Biochemist: The target is a sensory transduction regulator from Eubacterium, possibly just one domain of it, and the design is a 71-residue helical minibinder.

Target sequence: MSILAEALSLQLDKKEIKHSVHGDDKEGVIMMQQLPETKITTTVLFLTEDKTNSVSVRFYNFYKVEEQDKTGNLFFLLNKMNQRYRWGKIVLDGDDIMISMDAIVTPFNIADICVQLTIYGAQIADETYTALEKLKYRL

Starting binder sequence: RTVLEYLNADIDELVDEGMRRIFEERASEELENMSREEKMVLAVKVFIAIQEYGPEGKTLDEIIDIVLARL

The two are predicted to dock like this:
């Protein structure tokens, strides 16, 4: 089991936060998070890598792009939005919009860092959802 | 057996069984060449699909087929 993922999971257990642990080395922690503004329930992955002392925090399952909407206007909007956020980037992964944030961590700080990145990511996801919905109506 | 019958079970077990079936029963060169990170993203997609389609009464195999069709 990843040392980083174990440390995170133990802290999530202490906070009574439901989550699951997956991967060949148990390096992935998955939980669900309701977005504060849109109320969408998103899936959050904490992907740890002990060798690099790092975690990737990724938000999935909050926006799906239809094929006809995969246009230059979409990519232009995503690029503009990516200029707004220091800590997170918005990616089109197949049909799904995903938000990714990475941090250098230790077993002692990973939980605090992941909580903070989850707060930032939820805010980015809310704003991204709203911006993408407005694009549909204006174009 | 439907995933609805599994909804009283831990989702960890459902995701782990789904990943086992993918890599042991539906093996392909593409799946065999997946990185650790790509496998984790696949596990997230299985997790999401179980939550979306399990209540509709789909089987775990049907859910796996949906996930793999979207790769």

What does the site look like?

Structural biologist: It is a face of strands and neighboring loops. The target's strands present hydrophobic Ile30, Met32, Leu45, Leu47 and Tyr60 alongside polar Ser20, His22, Glu27, Thr43 and Arg58, and one loop carries Asp24 and Asp25. The binder lays its third helix across this face, with its first helix beside Ser20 and His22. All the structures and outcomes we discuss are computed, not measured.

Biochemist: What does M40F do, in the binder's third helix?

Structural biologist: It is predicted to bind far worse. Met40 lies against the target's His22, Glu27, Gly28, Leu45 and Leu47, whereas with Phe40 the binder finds no reliable placement. A rigid ring probably cannot fit where a flexible chain does.

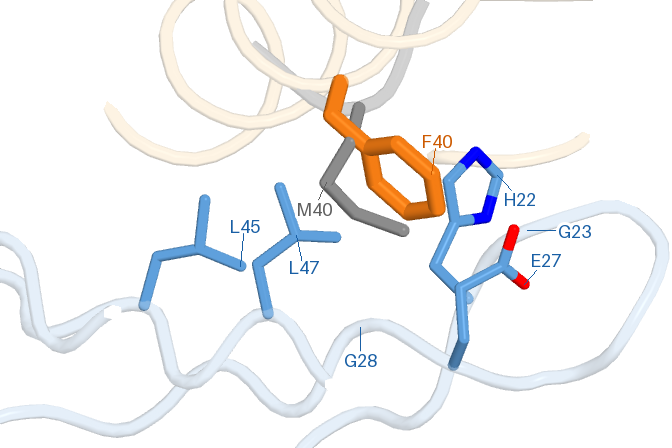
Close-up of M40F near the target's His22, Glu27, Leu45 and Leu47, with the old side chain gray, the new one orange and target residues blue. Dashes in these pictures mark polar contacts in a single prediction; a bond that most other predictions lack is treated as absent in the text.

Biochemist: And R26Y, in a binder loop?

Structural biologist: The modelled interface is essentially unchanged. Neither arginine nor tyrosine keeps a contact with the target here, and the starting design remains the baseline.

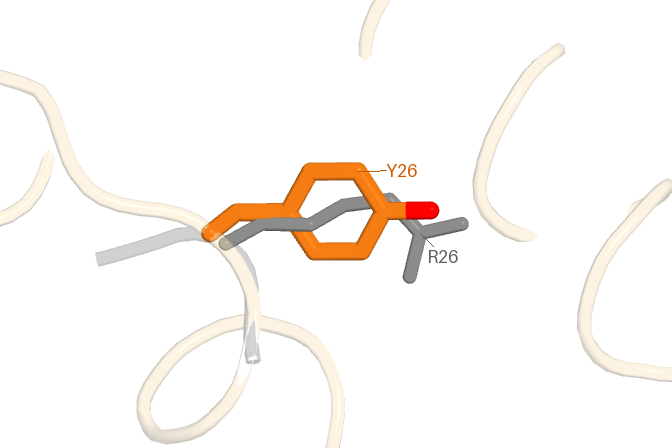
Close-up of R26Y, with no target residue near enough to be drawn.

Biochemist: What about R36L, early in the third helix?

Structural biologist: That variant is predicted to bind worse. The binder's Arg36 rests against the target's Glu27, while Leu36 meets Asp24 instead. This corner of the target is acidic, so it plausibly prefers a positive side chain to a greasy one.

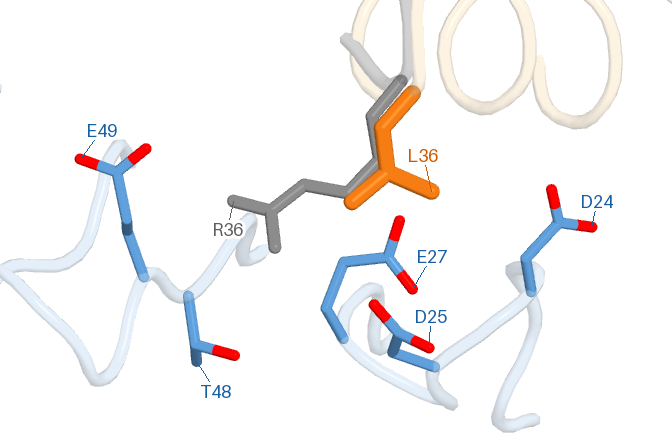
Close-up of R36L with the target's Asp24, Asp25 and Glu27.

Biochemist: How does F47M fare, further along that helix?

Structural biologist: The modelled interface deteriorates. Phe47 covers the target's Ile30, Met32 and Thr43, but Met47 keeps only Ile30 and reaches toward His22. The binder shifts, and its Asp16 loses a hydrogen bond to His22. Its Val41 now meets the target's Tyr60 and its Lys45 pairs with Asp93, but these gains apparently cannot replace the ring's broad coverage.

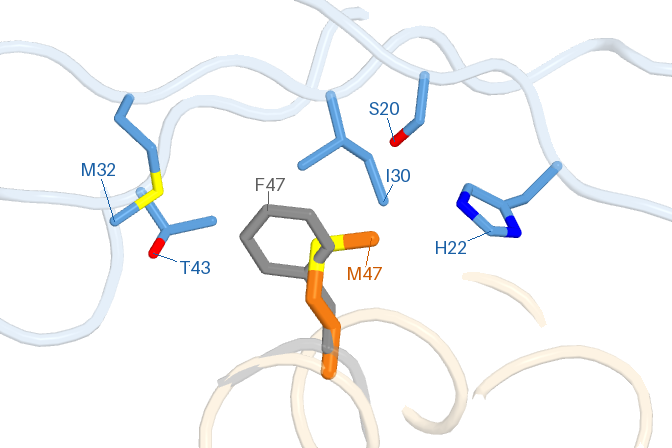
Close-up of F47M with the target's His22, Ile30, Met32 and Thr43.

Biochemist: What happens with M40Q?

Structural biologist: It is predicted to bind worse than the baseline. Gln40 hydrogen-bonds to the backbone of the target's His22 and still touches Glu27 and Leu47, but gives up Gly28 and Leu45. Elsewhere, the binder's Glu37 and Val41 settle against the target's Arg58 and Tyr60. I suspect that a polar amide beside the leucines costs more than the hydrogen bond repays.

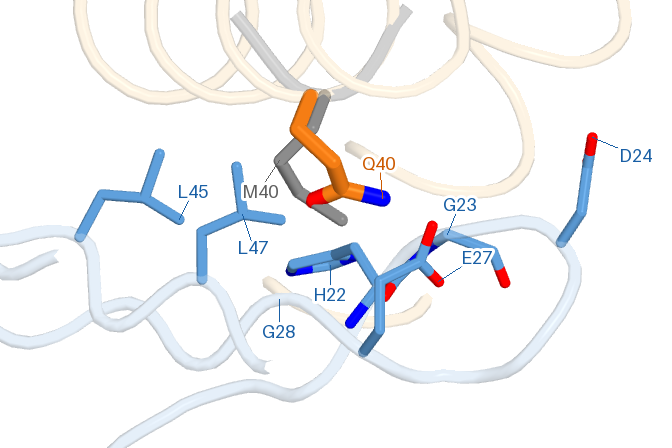
Close-up of M40Q with the target's His22, Glu27, Gly28, Leu45 and Leu47.

Biochemist: And F47W?

Structural biologist: With tryptophan, the modelled interface deteriorates. Trp47 retains the target's Ile30, Met32 and Thr43 and adds a hydrogen bond to Ser20, but the binder moves. As with methionine here, its Val41 reaches Tyr60 and its Lys45 reaches Asp93. Meanwhile its Asp12 no longer nestles against Ser20, and Asp16 loses its bond to His22. The larger ring seems to be accommodated at the first helix's expense.

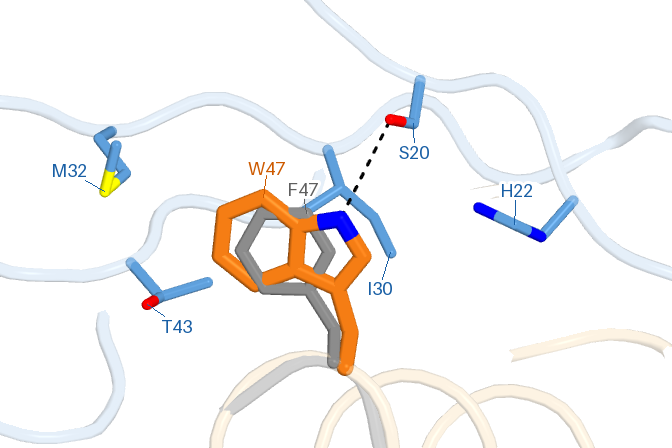
Close-up of F47W with the target's Ser20, Ile30, Met32 and Thr43.

Biochemist: What does M40V give?

Structural biologist: This variant is predicted to bind better, and it becomes the baseline. Val40 keeps the target's Glu27, Leu45 and Leu47 while releasing His22 and Gly28. The binder shifts, and its Lys45 forms a salt bridge with the target's Asp93. A compact hydrophobic side chain may let the helix seat more comfortably, which would also fit the results for bulky phenylalanine and polar glutamine.

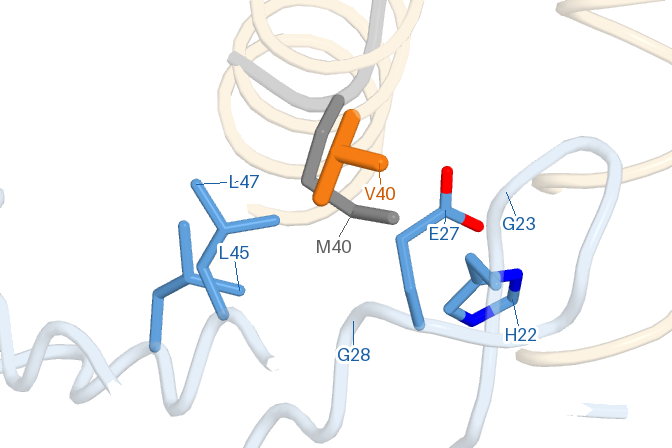
Close-up of M40V with the target's His22, Glu27, Gly28, Leu45 and Leu47.

Biochemist: With Val40 in place, what about R36K?

Structural biologist: It is predicted to bind about as well. In this baseline, the binder's Arg36 forms a salt bridge with the target's Asp25, and Lys36 does the same. Taken with the leucine result, that suggests the charge matters more than the group carrying it. Arginine stays.

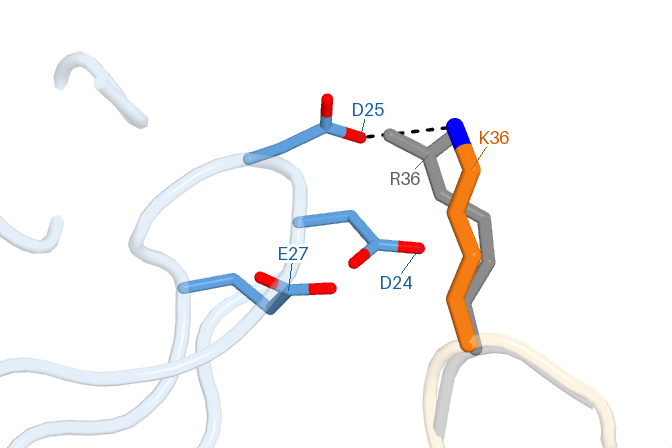
Close-up of R36K with the target's Asp24, Asp25 and Glu27.

Biochemist: How about F47Q?

Structural biologist: Here the modelled interface deteriorates. Gln47 hydrogen-bonds to the target's His22 and touches Ile30, but leaves Met32 and Thr43, and the binder's Asp16 loses its own bond to His22. One hydrogen bond is traded for another while a largely hydrophobic patch loses its cover, which likely explains the decline.

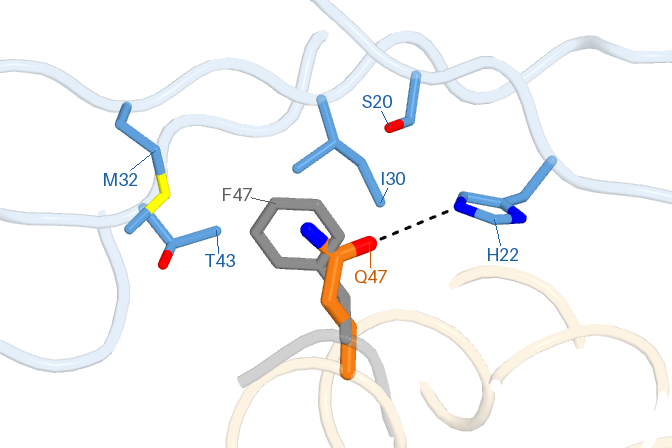
Close-up of F47Q with the target's His22, Ile30, Met32 and Thr43.

Biochemist: And I11P, in the binder's first helix?

Structural biologist: Predicted binding hardly changes. Ile11 has no lasting target contact, and Pro11 only grazes the target's Lys18. Proline can disrupt a helix, but it seems tolerated at this spot. The baseline keeps isoleucine.

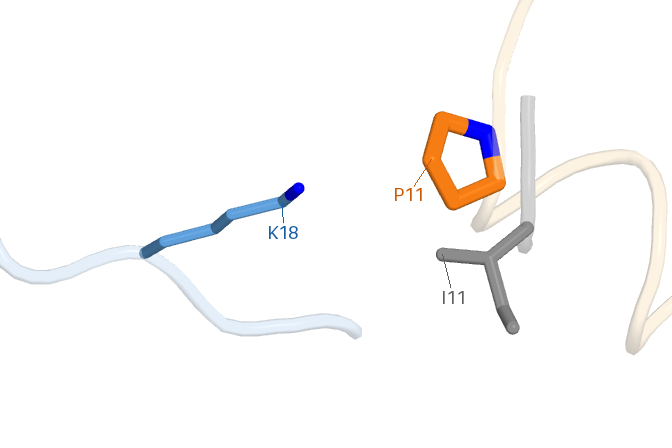
Close-up of I11P with the target's Lys18.

Biochemist: What does K45P do, in the third helix?

Structural biologist: It is predicted to bind far worse. Lys45 pairs with the target's Asp93, and with Pro45 no dependable binding arrangement emerges. Beyond removing that charge, proline lacks the backbone hydrogen needed for helical bonding, so it probably distorts the middle of the main binding helix.

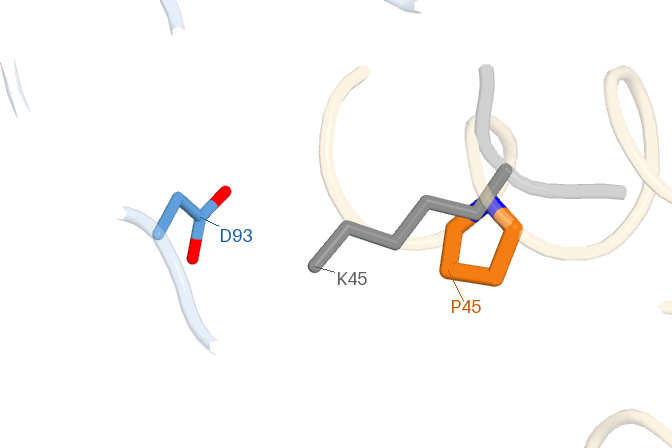
Close-up of K45P, laid onto the earlier design's pose, with the target's Asp93.

Biochemist: What about I48E, a turn further on?

Structural biologist: The modelled interface deteriorates. Like Ile48, Glu48 lies against the target's Thr43 and Asn61, and it adds a hydrogen bond to Thr43. Elsewhere, the binder's Asp16 pairs with the target's Lys26, its Lys45 switches from Asp93 to Asp96, and its Asp12 loses a hydrogen bond to Ser20. The binder's Arg70 also escapes the like charge of the target's Lys64. Such mixed effects give no clear explanation, though partly burying a carboxylate may be costly.

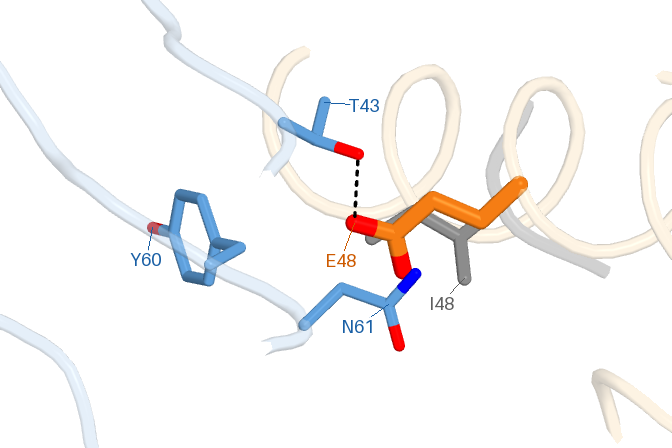
Close-up of I48E with the target's Thr43, Tyr60 and Asn61.

Biochemist: And V44N, in the same helix?

Structural biologist: That one is predicted to bind far worse. Val44 sits among the target's Ile30, Leu45 and Tyr60, while the Asn44 variant cannot be placed with any certainty. Asparagine is not much larger, so polarity is the likelier problem: its amide would shed water and find few partners in that hydrophobic cluster.

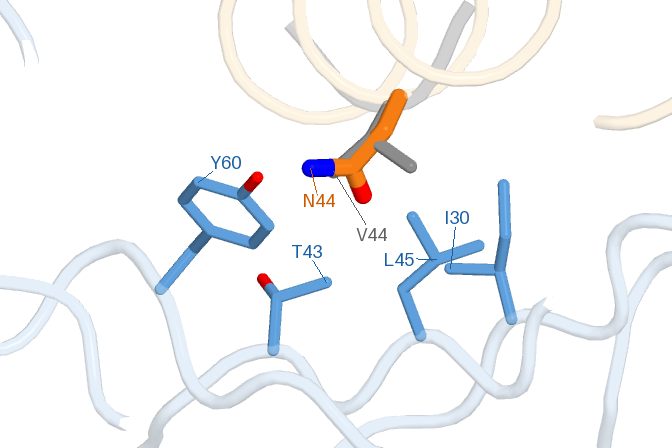
Close-up of V44N with the target's Ile30, Thr43, Leu45 and Tyr60.

Biochemist: What comes of D12S, in the first helix?

Structural biologist: The modelled interface improves, and this variant becomes the baseline. Asp12 presses against the target's Ser20 and hydrogen-bonds to it, whereas Ser12 only brushes Ser20, Val21 and His22. The salt bridge from the binder's Lys45 to the target's Asp93 also disappears, so the contacts don't explain the gain. Perhaps a small, neutral residue is easier to fit beside this strand than a charged one.

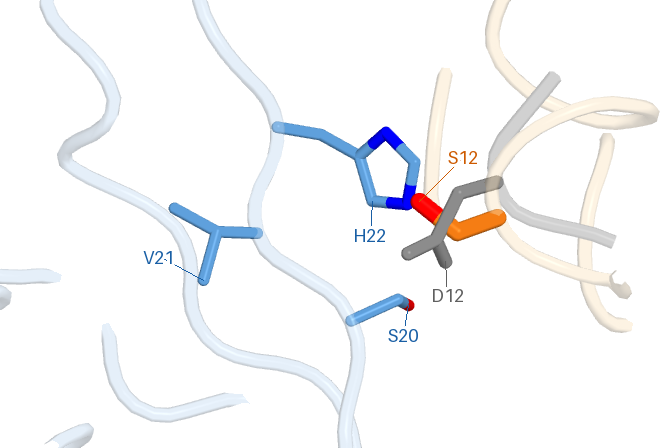
Close-up of D12S with the target's Ser20, Val21 and His22.

Biochemist: How does R36K behave with both Ser12 and Val40 present?

Structural biologist: Again it is predicted to bind about equally well. Lys36 preserves the salt bridge to the target's Asp25, though it lacks the snug additional contact that Arg36 makes there. The baseline retains arginine.

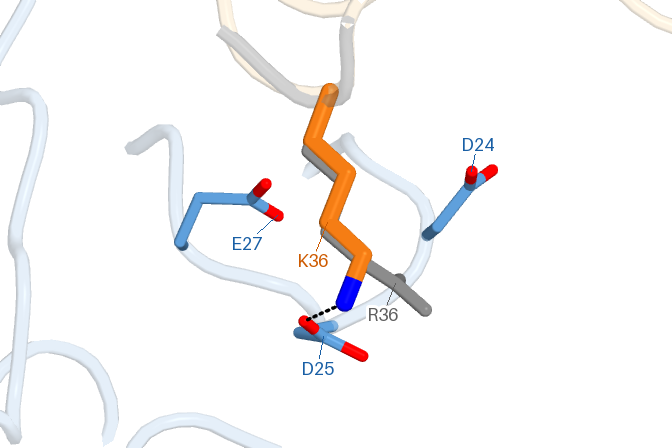
Close-up of R36K with the target's Asp24, Asp25 and Glu27.

Biochemist: What about S28N, in a binder loop?

Structural biologist: The modelled interface holds steady. Neither small polar side chain engages the target consistently, and the change is not carried forward.

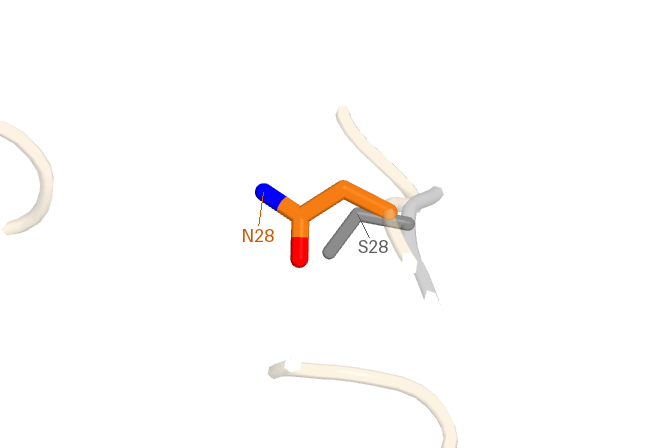
Close-up of S28N, with no target residue within drawing range.

Biochemist: And L31I, in the binder's second helix?

Structural biologist: Predicted binding stays much the same. The change moves a branch in a hydrophobic side chain that has no stable target contact before or after, and leucine stays.

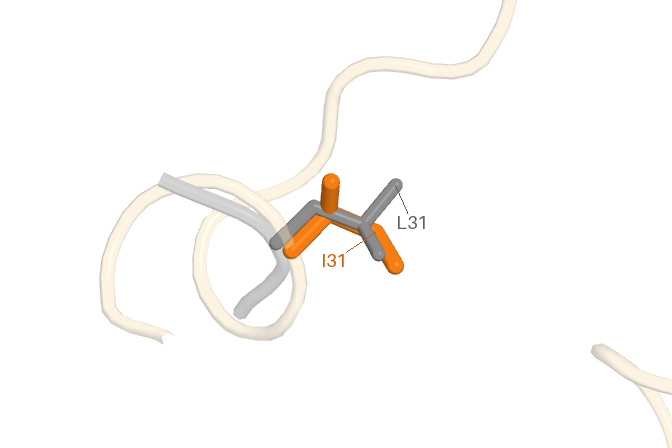
Close-up of L31I, with no target residue close enough to show.

Biochemist: What does A27P do, in the loop before that helix?

Structural biologist: It leaves the modelled interface about where it was. Neither residue makes a persistent target contact, and a loop generally accepts proline more readily than the middle of a helix does. The baseline keeps alanine.

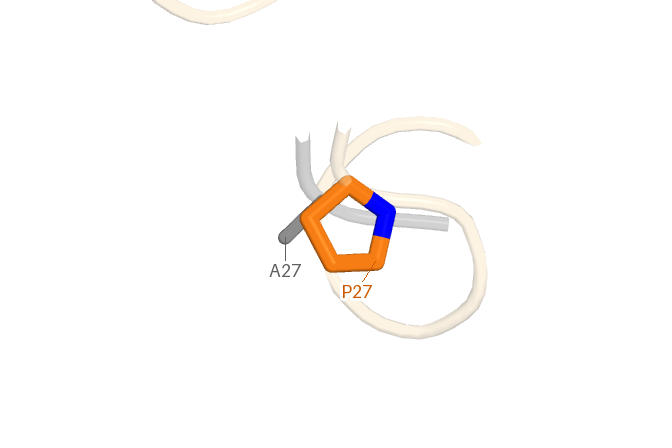
Close-up of A27P, with no target residue near enough to appear.

Biochemist: Which design comes out best overall?

Structural biologist: The one carrying M40V and D12S. It is predicted to bind far better than the starting design, and its interface is modelled with confidence.

Final binder sequence: RTVLEYLNADISELVDEGMRRIFEERASEELENMSREEKVVLAVKVFIAIQEYGPEGKTLDEIIDIVLARL

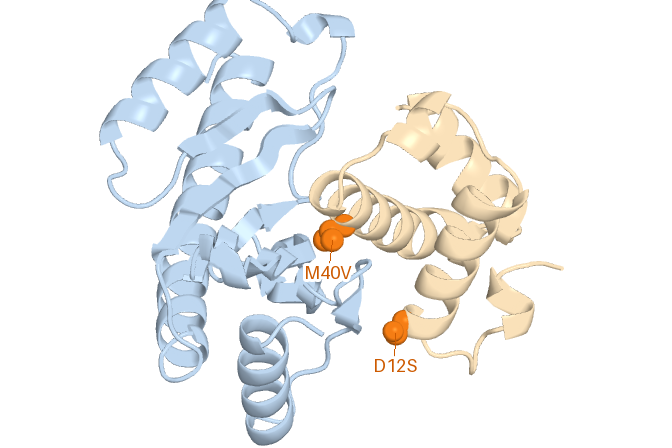
The whole final complex, with the target pale blue, the binder pale orange and the side chains that differ from the start shown as orange spheres.

Biochemist: So what does this target want from a binder?

Structural biologist: The predictions favor a hydrophobic stripe of well-sized side chains along an unbroken third helix. Binder position 40 does best with compact valine against the target's Leu45 and Leu47. Val44 supplies a nonpolar group for Ile30, Leu45 and Tyr60. Phenylalanine at 47 covers Ile30, Met32 and Thr43 and outperforms methionine, tryptophan and glutamine, while isoleucine is preferred to glutamate at 48, beside Thr43 and Asn61.

Around that stripe, the predictions favor arginine or lysine at binder position 36, facing the target's acidic loop, and serine over aspartate at 12. The final model also pairs the binder's Glu37 and Lys39 with the target's Arg58 and Asp24, and sets the binder's Val15, Asp16 and Ala43 against His22, though no variant tests those positions. The changes tried at binder positions 11, 26, 27, 28 and 31 make little difference.

The models argue against larger rings at 40 or 47, proline within the binding stretch of the third helix, and polar or charged side chains in the hydrophobic stripe, even when they bring a new hydrogen bond.